Engineer: A phenylalanine sits in a loop at the site this nanobody faces on a DksA/TraR C4-type zinc finger protein from Aeromicrobium.

The target is: MTTELDPAWTAEELSSIRDGLVLAAELLRAELAILDSASAQAVSASTLEVLHDEIDIAEHRAELMQDAVQVENTAAILEQTEHVLARLDLGLYGTCEGCSASIARERLEAFPRATLCMTCVAA

The starting binder is: QLQLQESGPGLVKPSETLSLTCTVSGGSISLPYSGWSWIRQPPGKGLEWIGHILASGRAFYNPSLKNRVTISVDTSKNQFSLKLSSVTAADTAVYYCARIDEELDRADSRGQGTLVTVSS

Backbone model:
């Protein structure tokens, strides 16, 4: 008989989730490496530019700020991805890290990086 | 910086429908990886999740409220809304709207809340 709660994850399901997250982490690391390299080159170009138009300088600084925000966001997503992978290794996938209740299967199917139930994530 | 603001009547009669709107400013409701949630806190009790909607219109509801709750999104007005039918005194609570970043798995914006009292 089916239970009123979601069934336990099978080893095959967990392996598929893990493979997807490993690939996501690899892509995020590659993206981060590209963003870090582009940011370093933009900073170097700024330090070499001796002739100054104040508008050009302001535009360059705005680009550097936007690049830094993108790097921070990409790094944060990578950190969450690695966090979920670690929880998979510990056998904790699908358990809310805030209250230990089960996370709904449909939520995890849509958002595999979820580590909090809806109540805890919304709090 | 996103800002969320709840609006709607603060007093609702028993058996009627509670209706609230959350207006999003400082960003788009169509922002990718965003979940738009309604939460409530009855007096002296903990937070209770009501439901969650994506810009696509796909909604997820607390099973205990599922038969009485509808959440909708209006991207043209940058708003999402809550309707809770057949209210009783148990539905008296402070109601909050919130944005969940689904990639980071955390709430990054929440309204100040609005008290809705269910009373004759």
């Amino acid at each position: 008989m089916t239970t009123e709660l979601d069934p336990a994850w099978t080893a095959e399901e967990l392996s598929s989730i893990r493979d997807g997250l490993v690939l996501a982490a690899e892509l995020l690391r590659a993206e981060l490496a590209i963003l870090d390299s582009a940011s370093a080159q933009a900073v170097s170009a700024s330090t070499l530019e001796v002739l100054h138009d104040e508008i050009d300088i302001a535009e360059h600084r705005a680009e550097l700020m936007q690049d830094a925000v993108q790097v921070e966001n990409t790094a944060a997503i990578l950190e969450q991805t690695e966090h979920v992978l670690a929880r998979l290794d510990l056998g904790l996938y699908g358990t809310c890290e805030g209250c230990s209740a089960s996370i709904a299967r449909e939520r995890l199917e849509a958002f595999p990086r979820a580590t909090l139930c809806m109540t805890c994530v919304a709090a | 910086q996103l800002q969320l603001q709840e609006s709607g009547p603060g007093l609702v009669k028993p058996s009627e429908t509670l209706s609230l709107t959350c207006t999003v400013s400082g960003g788009s409701i169509s922002l990718p990886y965003s979940g738009w949630s309604w939460i409530r806190q009855p007096p002296g009790k903990g937070l209770e999740w009501i439901g969650h909607i994506l810009a696509s219109g796909r909604a997820f509801y607390n099973p205990s409220l599922k038969n009485r709750v509808t959440i909708s999104v209006d991207t043209s007005k940058n708003q999402f809304s809550l309707k809770l039918s057949s209210v009783t005194a148990a539905d008296t609570a402070v109601y909050y709207c919130a944005r969940i970043d689904e990639e980071l798995d955390r709430a990054d914006s929440r309204g100040q809340g609005t008290l809705v009292t269910v009373s004759s």

Analyst: All structures and binding outcomes here come from computation, not measurement. Numbering is sequential along each chain rather than by an antibody scheme. Each variant is made from the best design so far, the reference, and compared with it.

Engineer: What does changing the binder's glycine 35 to serine do in CDR1?

Analyst: It ranks better and becomes the reference. Glycine has no consistent contact, whereas serine grazes target Phe111, and the binder's framework Trp49 gains packing against target Thr119. Serine may steady the backbone, since it is less flexible than glycine.

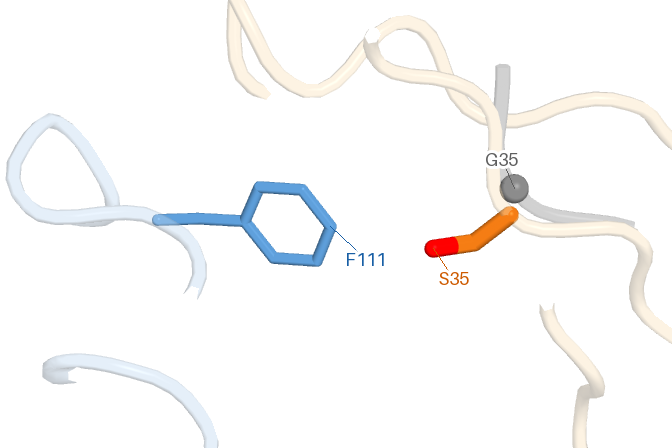
Glycine 35 to serine near target Phe111, with the old residue gray, the new one orange and the target blue. The close-ups each come from a single predicted structure, whose polar contacts are dashed; the description keeps to bonds found in a majority of the models.

Engineer: And leucine 104 to isoleucine with aspartate 105 to serine, in CDR3?

Analyst: Predicted affinity increases, and both are kept. Isoleucine, like leucine, rests against Ala76 and Ile77 on a target helix. Serine preserves the hydrogen bonds to the backbone of target Thr115 and Leu116, while giving up aspartate's other contacts, including a salt bridge to target Arg107. Binder Glu103 gains a bridge to target Arg113. Neither change can take the credit alone.

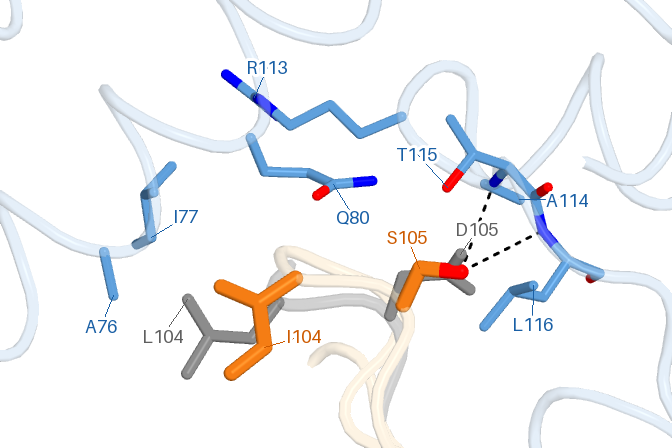
Leucine 104 to isoleucine and aspartate 105 to serine, with target Ala76, Ile77, Thr115 and Leu116.

Engineer: What about glutamate 102 to threonine and glutamate 103 to threonine, in the same loop?

Analyst: That ranks far worse. In the reference, these glutamates pair with target Arg107 and Arg113 and lie against Phe111 and Ile77. The variant cannot be placed reliably, plausibly because short, neutral threonines lack both the reach and the charge.

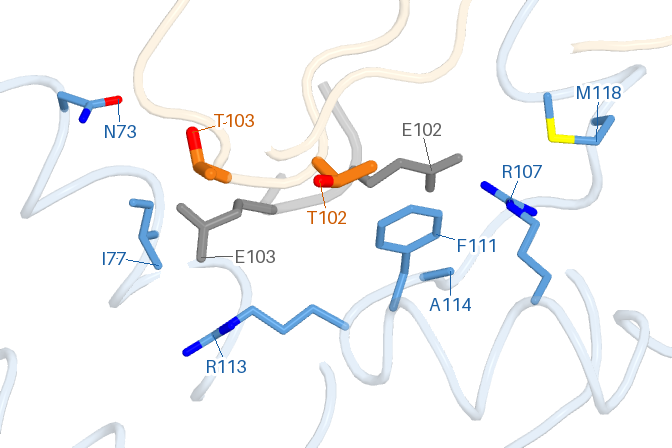
Glutamates 102 and 103 to threonine, overlaid on the reference pose near target Arg107, Phe111 and Arg113.

Engineer: Suppose we change glutamate 103 to phenylalanine and serine 105 to leucine?

Analyst: Predicted affinity decreases sharply, and the binding orientation becomes uncertain. These hydrophobic side chains can supply neither glutamate's salt bridge nor serine's hydrogen bonds to the target backbone, and either loss could matter.

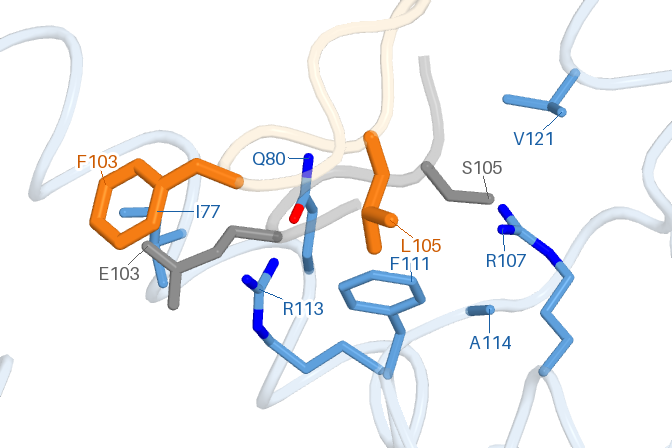
Glutamate 103 to phenylalanine and serine 105 to leucine, with target Ile77, Arg107 and Arg113.

Engineer: How does CDR3 take isoleucine 100 to asparagine with glutamate 103 to aspartate?

Analyst: The pair is far inferior by the score. Asparagine puts a polar group where isoleucine meets target Val121, and aspartate keeps the charge but shortens the reach toward target Ile77 and Arg113. Both are possible causes, though there is no dependable pose to check them against.

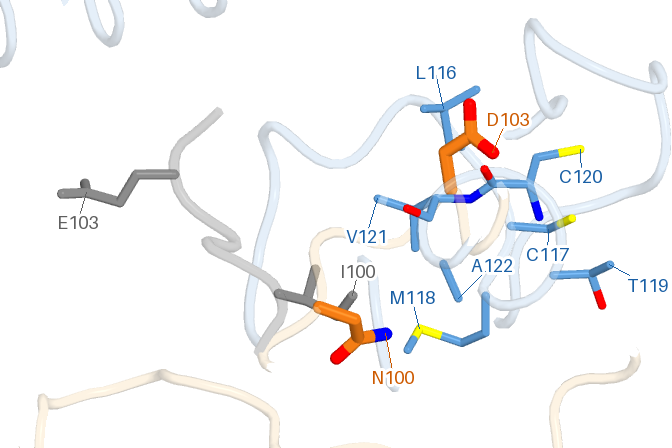
Isoleucine 100 to asparagine and glutamate 103 to aspartate, overlaid on the reference pose near target Met118 and Val121.

Engineer: What of phenylalanine 60 to glycine in CDR2, with alanine 107 to glutamine in CDR3?

Analyst: This is superior by the score and becomes the reference. Glycine gives up the ring's packing against target Glu106, and glutamine, like alanine, only brushes target Val121 and Ala122. Binder Ile100 gains contact with target Met118, while Trp49 loses target Thr119. These exchanges do not clearly explain the gain.

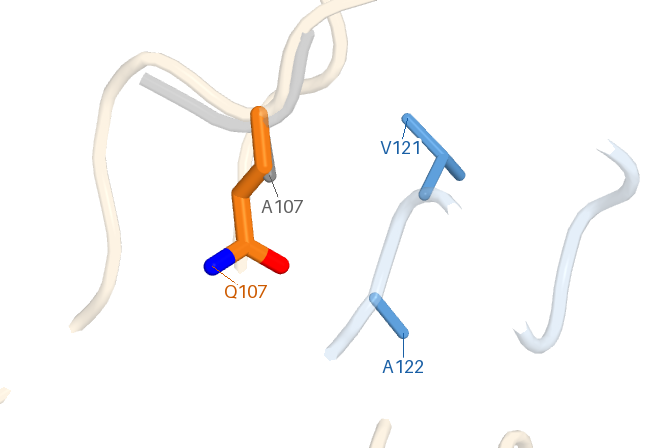
Alanine 107 to glutamine, with target Val121 and Ala122.

Engineer: Then glutamine 107 to valine alone?

Analyst: It ranks about the same, so glutamine stays. Valine skims the same two target residues, suggesting a tolerant position at the edge. Binder Leu47 picks up target Ala123, while Ile104 loses its contact with target Gln80.

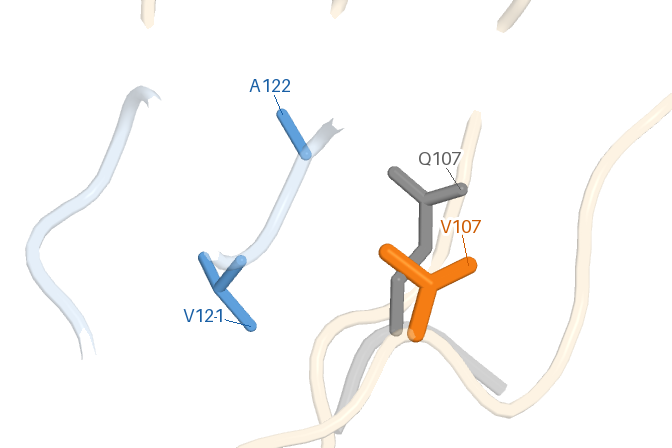
Glutamine 107 to valine beside target Val121 and Ala122.

Engineer: What happens with tyrosine 33 to valine, in CDR1?

Analyst: Predicted affinity decreases. Both side chains lie against target Phe111, but tyrosine's broad ring probably suits that aromatic partner better. Binder Ile100 also loses target Met118, although Leu47 gains target Ala123.

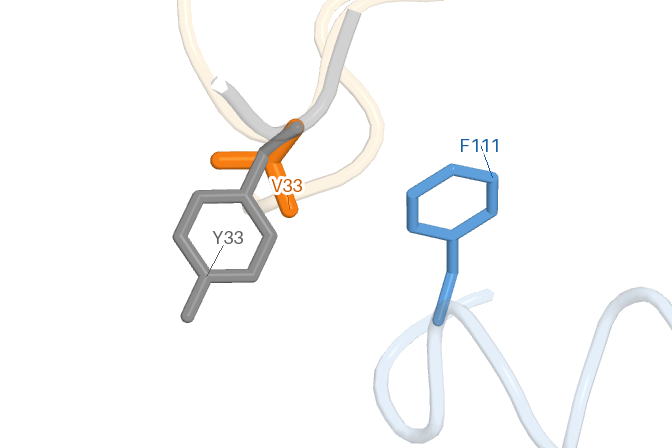
Tyrosine 33 to valine beside target Phe111.

Engineer: And glutamate 103 to phenylalanine with serine 105 to aspartate?

Analyst: That is predicted to be very harmful. Phenylalanine still meets target Ile77, and aspartate recovers its original contacts, including the bridge to target Arg107. However, binder Ile100 and Ile104 lose target Met118 and Gln80, respectively. Removing an acid near the target's arginines may be costly, but the change at 103 is not isolated.

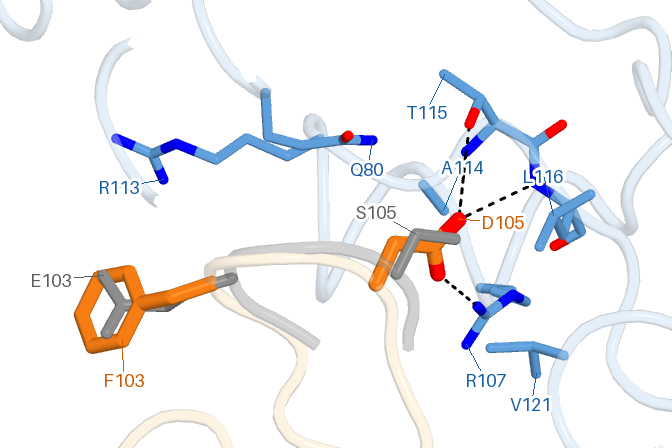
Glutamate 103 to phenylalanine and serine 105 to aspartate, with target Arg107, Arg113, Thr115 and Leu116.

Engineer: How about isoleucine 104 to leucine with glutamine 107 to leucine?

Analyst: The variant ranks worse. Leu104 keeps target Ala76 and Ile77 but misses Gln80. Leu107 settles against target Ala122, while binder Ile100 loses target Met118. Isoleucine's branching may fit the helix better, though either change could be responsible.

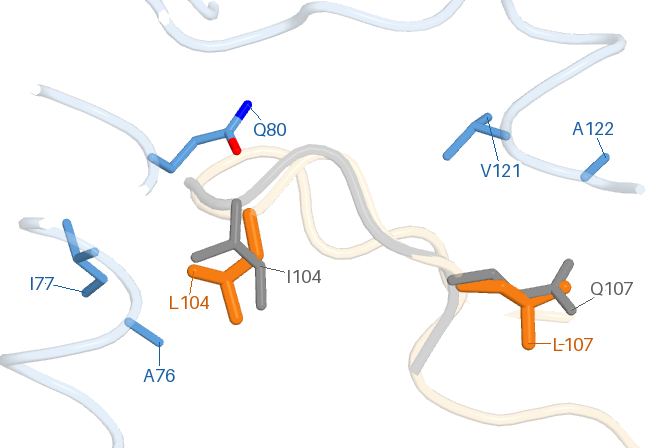
Isoleucine 104 and glutamine 107 to leucine, with target Ala76, Ile77, Gln80 and Ala122.

Engineer: In CDR2, what follows from histidine 52 to valine and arginine 58 to histidine?

Analyst: A large decrease in predicted affinity. Valine still touches target Met118, but arginine's salt bridge to target Glu106 gives way to a hydrogen bond and packing. Histidine is shorter and mostly neutral, so it probably complements that acid less well. The smaller side chain at 52 may also contribute, as may binder Ile104 losing target Gln80.

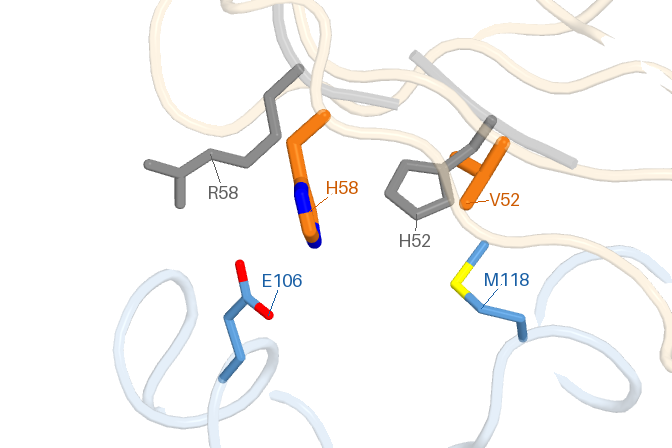
Histidine 52 to valine and arginine 58 to histidine, with target Glu106 and Met118.

Engineer: What about serine 105 to phenylalanine and arginine 106 to phenylalanine, in CDR3?

Analyst: They rank far worse, with no trustworthy placement. Arginine only grazes target Val121, whereas serine bonds to the target backbone. A ring at 105 cannot make those side-chain bonds and may crowd the loop, though its share of the harm is unknown.

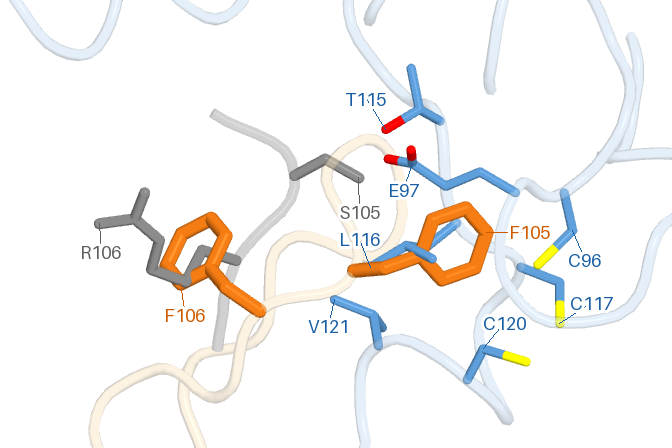
Serine 105 and arginine 106 to phenylalanine, overlaid on the reference pose near target Thr115, Leu116 and Val121.

Engineer: And arginine 58 to tyrosine with serine 105 to threonine?

Analyst: That is inferior by the score. Tyrosine leans on target Glu106 without the salt bridge. Threonine trades serine's hydrogen bonds for ones to target Gln80 and the Arg113 backbone, and rests against Leu116. The lost charge or the redirected hydroxyl could account for the decline.

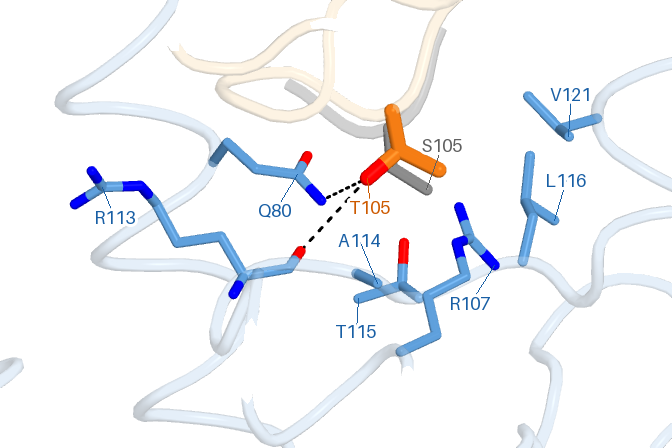
Serine 105 to threonine, with target Gln80, Arg113, Thr115 and Leu116.

Engineer: What does arginine 106 to lysine do?

Analyst: It is predicted to be harmless but brings no gain, so arginine stays. Both basic side chains make only glancing contact with target Val121. Binder Ile100 loses target Met118 here too, so that loss alone need not lower the ranking.

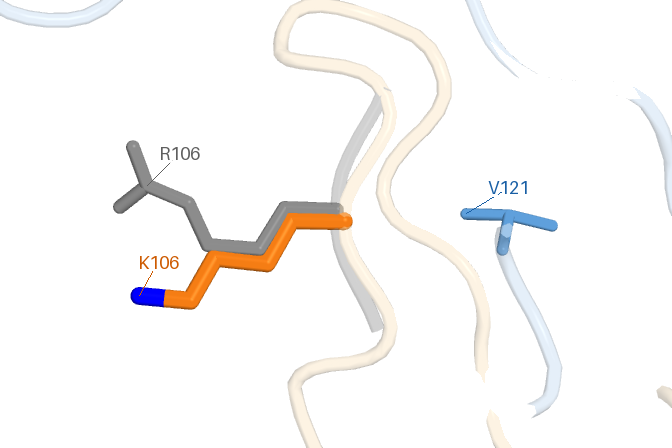
Arginine 106 to lysine beside target Val121.

Engineer: And serine 35 to alanine, in CDR1?

Analyst: Predicted affinity is essentially unchanged, and serine stays. The light touch on target Phe111 disappears, and elsewhere the binder gains target Ala123 while Ile100 and Ile104 lose target Met118 and Gln80. Since alanine does about as well, serine's advantage over glycine probably does not depend on its hydroxyl.

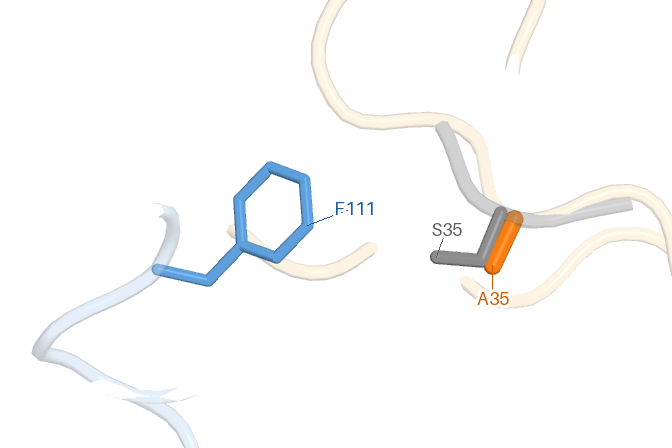
Serine 35 to alanine near target Phe111.

Engineer: Which design is best overall?

Analyst: The one combining glycine 35 to serine, phenylalanine 60 to glycine, leucine 104 to isoleucine, aspartate 105 to serine and alanine 107 to glutamine. It ranks far better than the start, and its interface is predicted with confidence.

Its sequence is: QLQLQESGPGLVKPSETLSLTCTVSGGSISLPYSSWSWIRQPPGKGLEWIGHILASGRAGYNPSLKNRVTISVDTSKNQFSLKLSSVTAADTAVYYCARIDEEISRQDSRGQGTLVTVSS

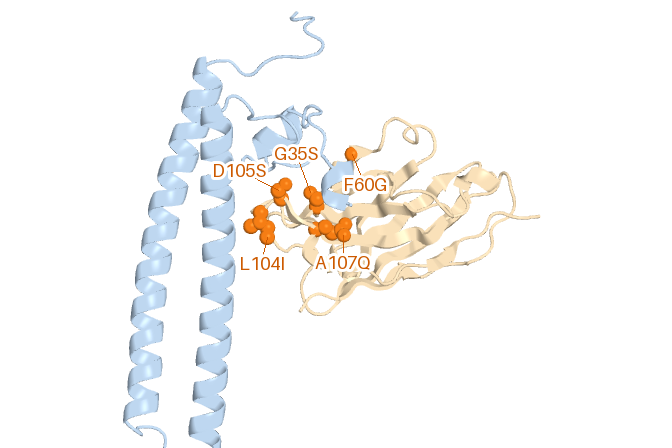
The final complex, with the target pale blue, the binder pale orange and side chains that differ from the start as orange spheres.

Engineer: So what does this target want from a binder?

Analyst: The predictions favor a CDR3 with glutamates at 102 and 103, the first pairing with target Arg107, and a small serine at 105 bonding to the backbone of target Thr115 and Leu116. Hydrophobic Ile100 covers target Met118 and Val121, while Ile104 fits the helix around target Ile77. Outside that loop, they favor aromatic Tyr33 against target Phe111, His52 against target Met118, and positively charged Arg58 opposite target Glu106. Binder positions 35, 106 and 107 tolerate alanine, lysine and valine, respectively.

They disfavor bulky hydrophobic residues at 105, shortened or neutralized glutamates, a polar residue at 100, valine in place of the ring at 33, and loss of the charge at 58. Apart from position 33, those warnings rest on paired changes, so each residue's share remains an inference.